# Nanobody substitutions at the interface with L-dopachrome isomerase

The target was a bacterial L-dopachrome isomerase, possibly a single domain of it, and the binder was a nanobody (VHH).

Target sequence: MPMLNLKCTKEIPAELLPELSGLIAGGIGKPEQYVMVVAEKATIMMAGIEGDAAFAEVKSLGGLNAAVNRSISENLCELLHMKLDIPPERIYINFESLERDHWGWNGSTFS

Starting nanobody: EVQLVESGGGLVQAGGSLRLSCVASGITDDLLVMAWYRQPPGNERDWVATIMKGVPDYADSVKGRFTVSRDNAKNTLYLQMNSLEPEDTATYYCWDLIDDIWGQGTLVTVSS

The predicted pose of the binder on its target:
């Protein structure tokens, strides 16, 4: 049950969402039909400077570890840099493995 | 430790039926998200079906022909395959989606 929550100084074009979804699915190794991507435009200050930047949260029930997280960081930073001209050094990504009873779906949890 | 063991594969003629079983052994079975994948000869694994807390979902290529179900009392996941076609020939694997545990696979061969 992977999730990407992305805040970005640039508008996220609709055609970029499938690429983000596939990147998360492939990186975590879970079927894309269970991936949620949330993207929104935001004002970001980093190092006391407003400018092109992004903040991402990657959350999952299983599939996250040091190697997976490093690979997603590399690929997500490259994608945002290539498509939106966001410098990789102005991208923060948080990774969080959630417990089954901390993930709600369809009126219940996965516990 | 959780283990998944598939069975029920074999040779069947086109139009026939098979029922695959996946028995889960180990401690946690109440809330498994389980899936079936298949690997045709010389190809990558393809998603077939998932059952998520009793809610099934299917790949378009198998909708109406395959049924995934689960017997919680036996810790067993089933795949009922009807109207089999030669294109369904593959090694079928069950997968614990959350824990990322795969079974060993069971070979299904559909002859024309």
């Amino acid at each position: 049950m992977p999730m990407l929550n992305l805040k970005c100084t640039k508008e996220i074009p609709a055609e970029l969402l499938p690429e983000l979804s596939g990147l998360i699915a492939g990186g975590i190794g879970k079927p894309e039909q269970y991936v949620m991507v949330v993207a929104e435009k935001a004002t970001i200050m980093m190092a006391g400077i407003e400018g092109d930047a992004a903040f991402a949260e990657v959350k999952s029930l299983g599939g996250l570890n040091a190697a997976v997280n490093r690979s997603i960081s590399e690929n997500l930073c490259e994608l945002l840099h290539m498509k939106l001209d966001i410098p990789p050094e102005r991208i923060y990504i948080n990774f969080e493995s959630l417990e089954r009873d901390h993930w709600g779906w369809n009126g219940s949890t996965f516990s | 430790e959780v283990q998944l063991v598939e069975s029920g594969g074999g040779l069947v003629q086109a139009g026939g039926s098979l029922r695959l079983s996946c028995v889960a052994s180990g401690i946690t079975d109440d809330l498994l998200v389980m899936a079936w994948y298949r690997q045709p000869p010389g190809n990558e694994r393809d998603w077939v079906a998932t059952i998520m807390k009793g809610v099934p979902d299917y790949a378009d290529s198998v909708k109406g022909r395959f049924t995934v179900s689960r017997d919680n009392a036996k810790n067993t996941l089933y795949l009922q395959m009807n109207s089999l076609e030669p294109e369904d020939t593959a090694t079928y694997y069950c997968w614990d989606l959350i824990d990322d545990i795969w079974g060993q696979g069971t070979l299904v061969t559909v002859s024309s």

The site on the target comprised strand residues M1 and L61, helix residues Q33, Y34 and R100, and several loops, including K30 and P31 and the C-terminal stretch from W105 to S111. Numbering is sequential along each chain and follows no antibody scheme. All structures and outcomes were computed, and none was measured.

## K53S/D57Y

The K53S/D57Y mutant was predicted to bind far more weakly than the starting nanobody. In CDR2, K53 had lain against target F110 and hydrogen-bonded to S108 and the T109 backbone, while binder D57 had only grazed target Q33 and Y34. Serine may have been too short to replace the lysine, or tyrosine too bulky, but the mutant could not be placed reliably enough to tell.

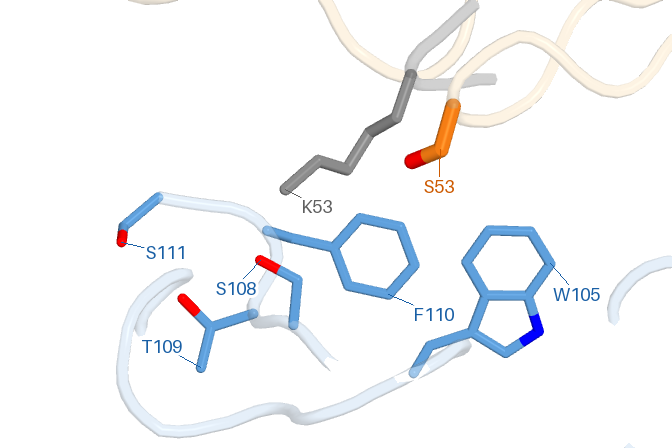
K53S near target S108, T109 and F110, with the old side chain in gray, the new one in orange and target residues in blue. Dashes in these pictures mark polar contacts in a single prediction; the text counts only contacts that most of the models share.

## T50Y/V55T

With T50Y/V55T in CDR2, the modelled interaction got weaker, and the starting design was retained. T50 had hydrogen-bonded to target Y34, and V55 had rested on target W105. The new binding geometry was uncertain. Tyrosine could have crowded the first contact, and threonine's hydroxyl could have suited the second poorly.

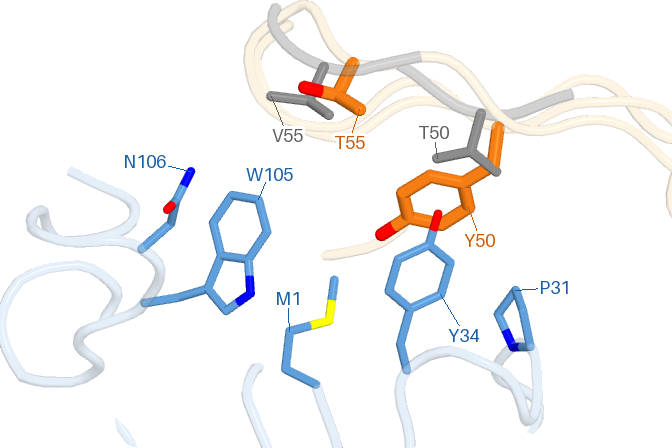
T50Y and V55T with target Y34 and W105.

## D29Y/L32N

D29Y/L32N was predicted to boost binding and became the best design so far. Neither of these CDR1 positions had made a consistent contact before. Now Y29 lay against target R100, and N32 hydrogen-bonded to the backbone of target S111. Binder K53 also exchanged its bond to target S108 for one to the S111 backbone. Aromatic rings pair well with arginine, and an amide offers hydrogen bonds that a leucine side chain cannot, so either substitution may have helped.

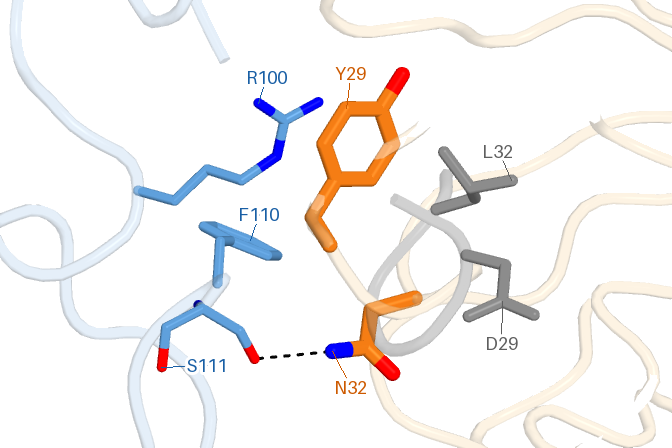
D29Y and L32N beside target R100, F110 and S111.

## N32D/L97S

Predicted binding diminished when N32D/L97S was added, so neither substitution was kept. Binder positions 32 and 53 both lost their bonds to the target S111 backbone. In CDR3, L97 had touched target M1, K30, P31 and Y34. Serine preserved the main-chain bond to K30 but packed only against Y34, which binder V33 now also reached. Both the reduced nonpolar cover and the missing bonds were plausible costs.

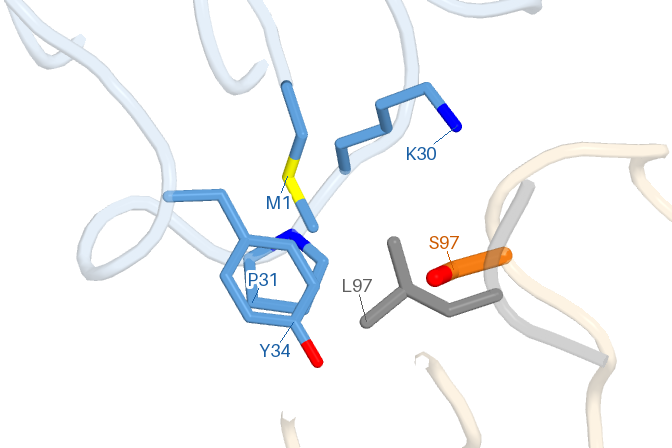
L97S among target M1, K30, P31 and Y34.

## V33A/K53I

V33A/K53I made the modelled interaction stronger and was carried forward alongside D29Y/L32N. Isoleucine gave up the lysine's bonds to the target backbone at T109 and S111, and instead lay across W105, S108, T109 and F110. The smaller A33 lost target M1 but kept F110. Elsewhere, binder N32 reached target F110, I98 reached target M1 and F110, and L97 left target P31. Nonpolar packing around the target's aromatic rings may have outweighed the lost bonds, although neither substitution was tested alone.

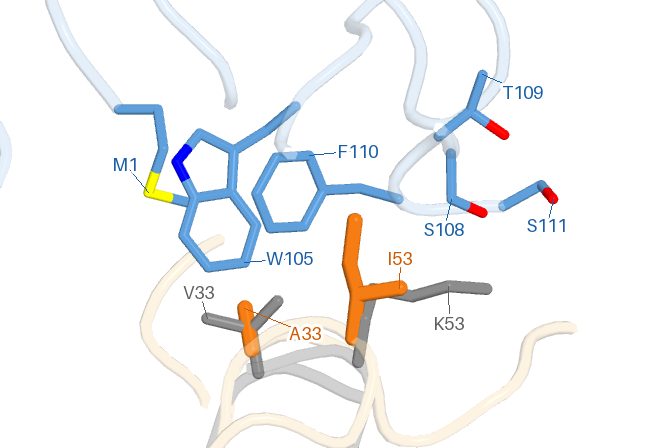
V33A and K53I with target M1, W105, T109 and F110.

## Y29F/I53L

The Y29F/I53L mutant was predicted to bind more weakly than the best design so far. F29 still met target R100, whereas L53 kept target W105, T109 and F110 but missed S108. Binder L97 gained contact with target M1 and P31. Isoleucine's branching may have fitted the loop better, or the tyrosine hydroxyl may have mattered in a way the contacts did not show.

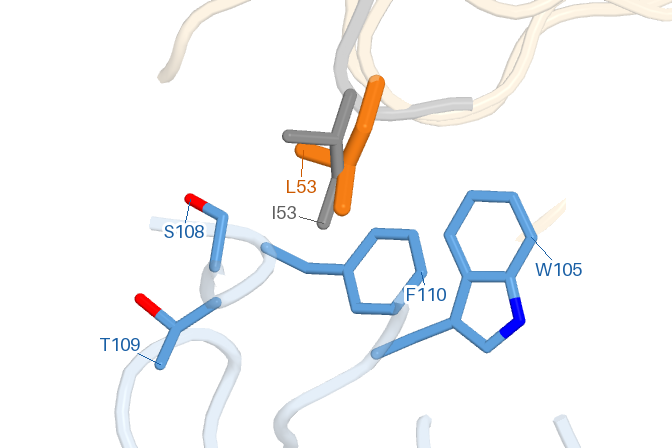
I53L against target W105, S108, T109 and F110.

## N32D/T50N

N32D/T50N was predicted to bind more tightly and became the best design so far. D32 retained the contacts with target F110 and the S111 backbone and added another hydrogen bond to S111. Binder D30 also bonded to S111, both backbone to backbone and through a further hydrogen bond. N50 engaged target Y34 as threonine had, framework W47 met target Q33, and I98 left target F110.

N32D had earlier lost its target contact in a mutant that also carried L97S, V33 and K53. Its effect therefore seemed to depend on the surrounding sequence, and T50N may have contributed here too.

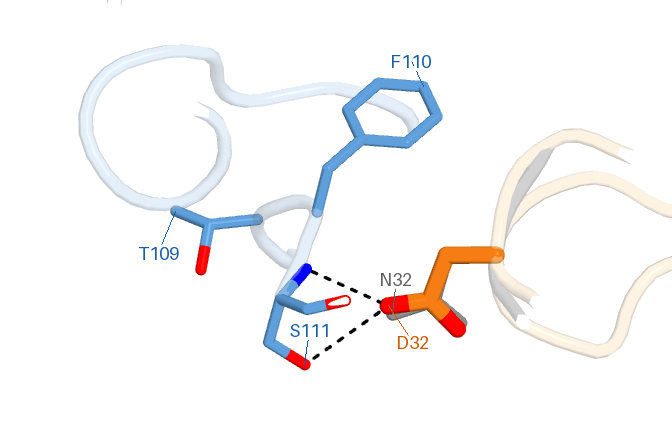
N32D next to target T109, F110 and S111.

## D32G/L97F

The modelled interaction got much weaker with D32G/L97F. Glycine lost the aspartate's contacts with target F110 and S111 and merely brushed Y34. Binder D30 lost its bonds to target S111, and W47 left target Q33. F97 touched target M1, P2, K30 and Y34 but lacked leucine's main-chain bond to K30. Binder I98 regained target F110, yet the hydrogen bonds lost from both loops probably counted for more.

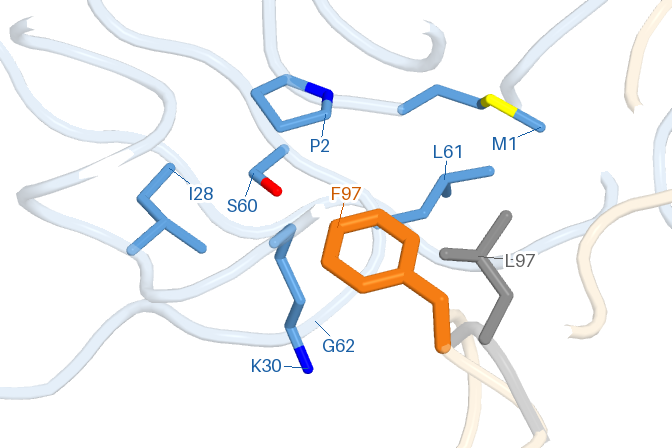
L97F with target M1, P2, K30 and L61.

## W95Y/D100N

W95Y/D100N left predicted binding about the same and was not adopted. In CDR3, tyrosine covered target P31 as tryptophan had, suggesting that a smaller ring could serve. Binder D100 had lacked a consistent partner, whereas N100 bonded to the target G29 backbone. Binder Y37 also gained a bond to target Q33, but D99 lost its salt bridge to target R100. These changes may have cancelled out.

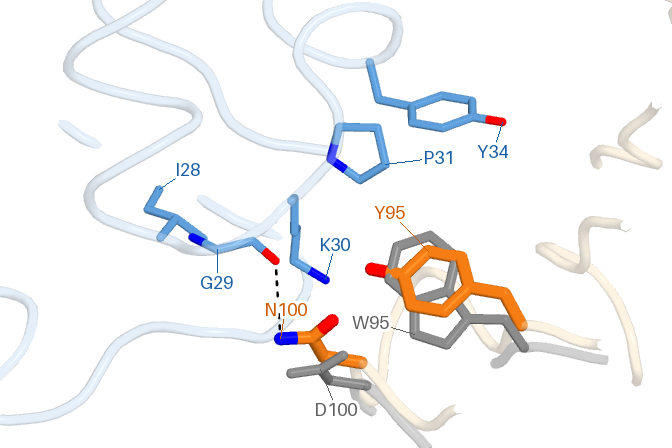
W95Y and D100N near target G29, K30 and P31.

## Y29D/V55K

Y29D/V55K was predicted to diminish binding. D29 stayed against target R100 and formed a salt bridge with it, and K55 touched target W105 as valine had, so the contacts alone did not explain the result. An exposed charge pair may have been worth less than an aromatic ring, or lysine may have been costly to bury against tryptophan.

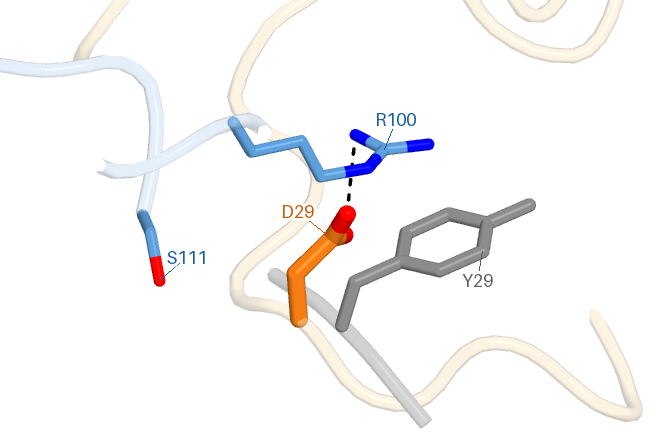
Y29D with target R100 and S111.

## Y29Q/D32E

With Y29Q/D32E, the nanobody was predicted to bind more weakly. Q29 kept contact with target R100 and added a hydrogen bond. E32 still touched target F110, as binder I98 now did, but neither E32 nor D30 bonded to target S111. Glutamate has the same charge as aspartate, so its extra length may have disrupted that network. Removing the ring at position 29 could also have contributed.

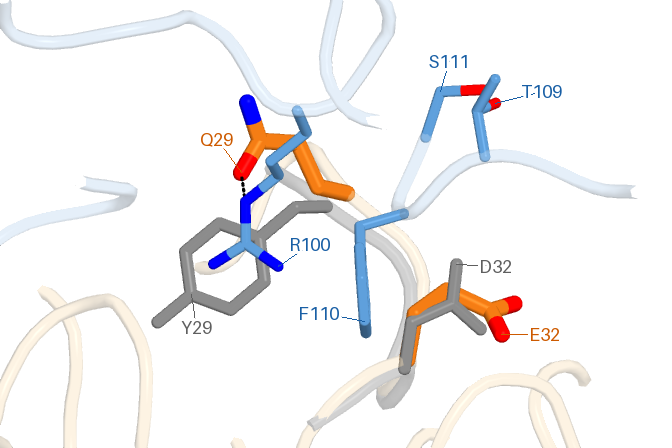
Y29Q and D32E beside target R100, F110 and S111.

## I53K/I98E

I53K/I98E made the modelled interaction far weaker and gave no dependable binding geometry. I53 had covered the target's C-terminal loop. I98 had nestled against target M1, L61 and R100, with its main chain bonded to K30. Both substitutions put charges where nonpolar side chains had been. Since earlier designs had accommodated K53, glutamate beside the target's methionine and leucine was a reasonable, though unproven, suspect.

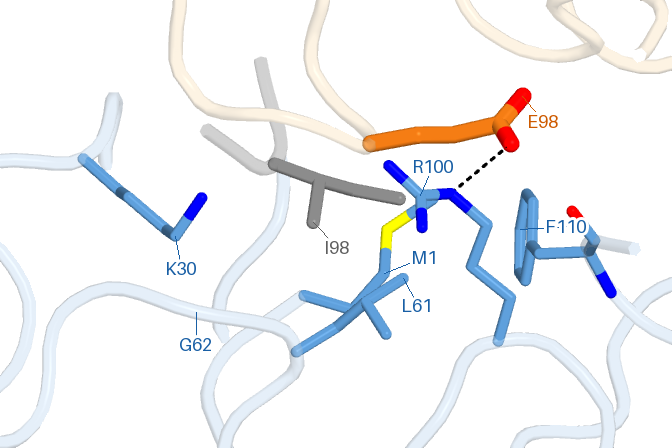
I98E among target M1, K30, L61 and R100.

## M52V/I98L

M52V/I98L was predicted to diminish binding sharply. V52 touched the same target residues as methionine: M1, Y34, W105 and F110. L98 kept target L61 and R100 but lost M1 and the main-chain bond to K30. Binder A33 also came away from target F110, and L97 from target M1. Both replacements were hydrophobic, which suggested that length and branching mattered in this part of the interface.

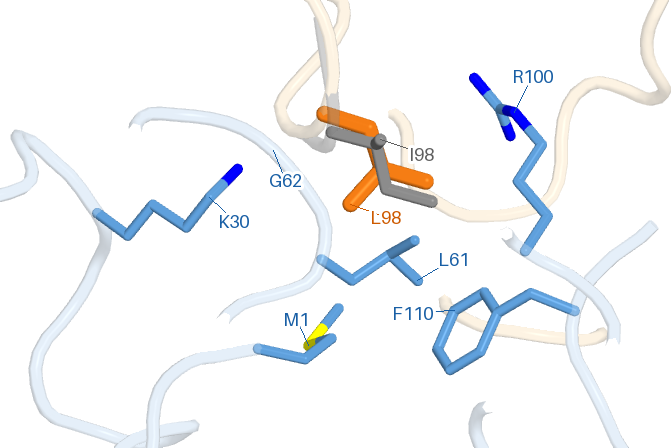
I98L with target M1, K30, L61 and R100.

## Y29I/D30Y

Much weaker binding was predicted for Y29I/D30Y, and the nanobody shifted on the target. I29 had no consistent partner, and binder T28 met target R100 instead. Y30 lay against target W105 and F110 in place of the aspartate's bonds to S111. Binder D32 moved from target F110 and S111 to W105, with a main-chain bond to target Y34. The new contacts apparently did not compensate for the previous CDR1 arrangement.

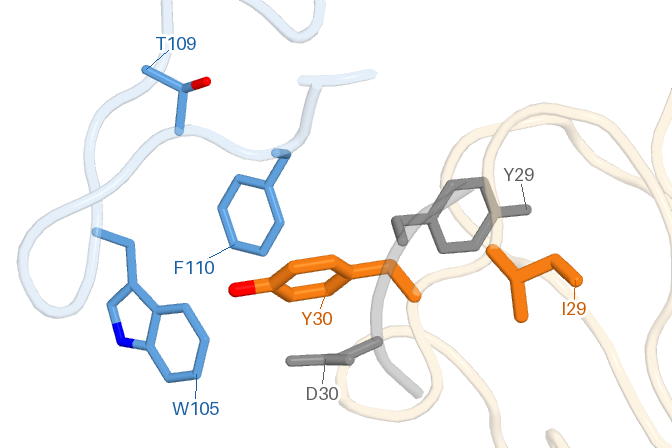
Y29I and D30Y near target W105, T109 and F110, with the old binder laid onto the new pose.

## Y29W/D99V

The modelled interaction was essentially unchanged by Y29W/D99V, so the best design so far stayed in place. Tryptophan rested on target R100 as tyrosine had, while V99 lost the salt bridge and only skimmed that arginine. Either the bridge contributed little, or the larger ring made up for its loss.

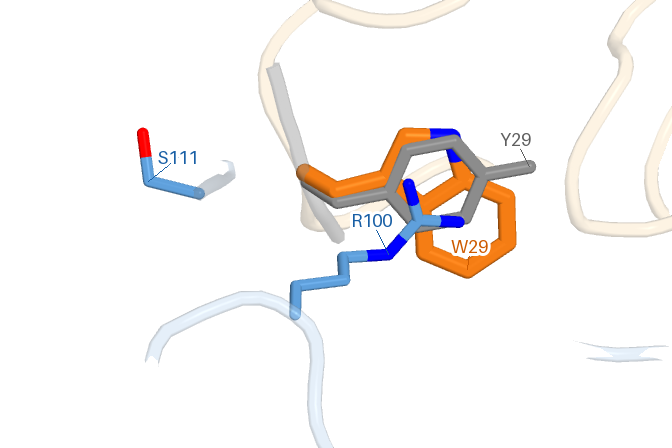
Y29W beside target R100 and S111.

## Y29V/D32E

Y29V/D32E was predicted to bind far more weakly, and its placement was too uncertain to assign contacts. It removed the ring that had faced target R100 and lengthened the side chain that had bonded to target S111. Y29Q/D32E had suffered less on the same background, suggesting that short, branched valine suited the arginine less well than glutamine did.

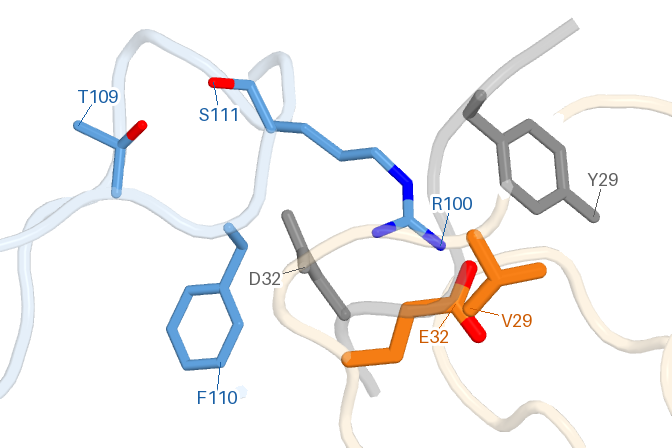
Y29V and D32E with target R100, F110 and S111.

## Y29F/I53Y

Y29F/I53Y greatly diminished predicted binding. F29 remained on target R100. Y53 touched target W105 and S108 and hydrogen-bonded to the latter, but lost T109 and F110. Binder D30 also lost a bond to target S111, D32 left target F110, and I98 lost its main-chain bond to target K30. The drop exceeded that of Y29F/I53L, so tyrosine's bulk may have disturbed the fit, although the two mutants had different parents.

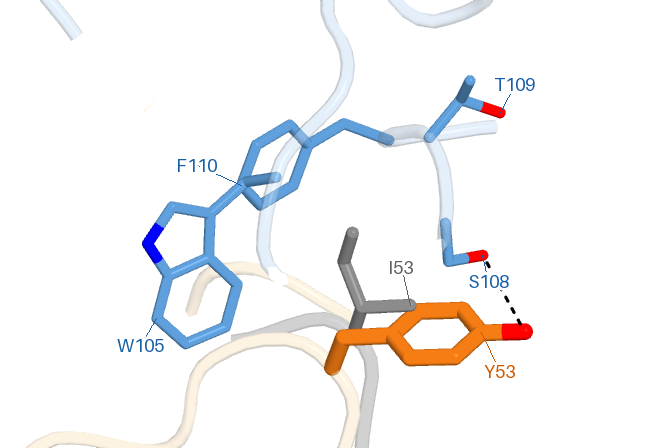
I53Y near target W105, S108, T109 and F110.

## D29Y/L32D/V33A/T50N/K53I and the target's preferences

The best design overall was the one reached with N32D/T50N. It carried D29Y/L32D/V33A/T50N/K53I relative to the start, was predicted to bind far more tightly, and had a confidently modelled interface.

Final nanobody: EVQLVESGGGLVQAGGSLRLSCVASGITYDLDAMAWYRQPPGNERDWVANIMIGVPDYADSVKGRFTVSRDNAKNTLYLQMNSLEPEDTATYYCWDLIDDIWGQGTLVTVSS

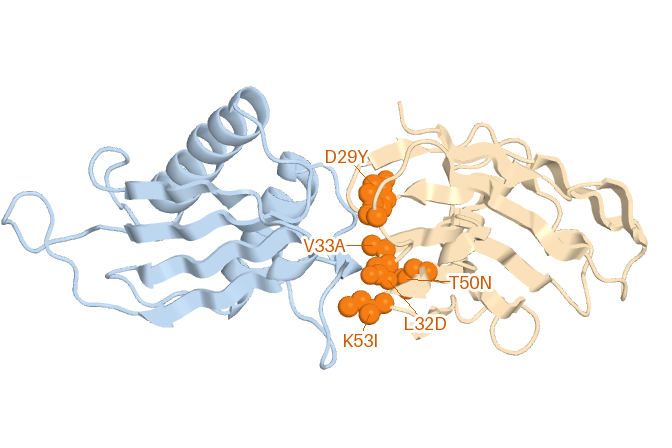
The whole final complex, with the target in pale blue, the binder in pale orange and side chains that differ from the start as orange spheres.

The predictions favored a closely fitted nonpolar core. In the binder, M52, I53, V55 and the small A33 together covered target W105 and F110, with M52 also reaching M1 and Y34. Binder L97 and I98 shared target M1, extended to Y34 and L61 respectively, and made main-chain bonds to K30.

Around that core, the favored binder had short polar side chains: D30 and D32 at target S111, and N50 at target Y34. It also had aromatic rings, tyrosine or possibly tryptophan at position 29 against target R100, and either of the two at position 95 against target P31. The binder's D99 salt bridge appeared replaceable.

The predictions disfavored mutants that put charge at binder positions 53, 55 or 98, reshaped the side chains at 52, 53, 97 or 98 away from those of the final design, or broke the CDR1 bonds to target S111. Because substitutions came in pairs, these preferences remained inferences about individual positions.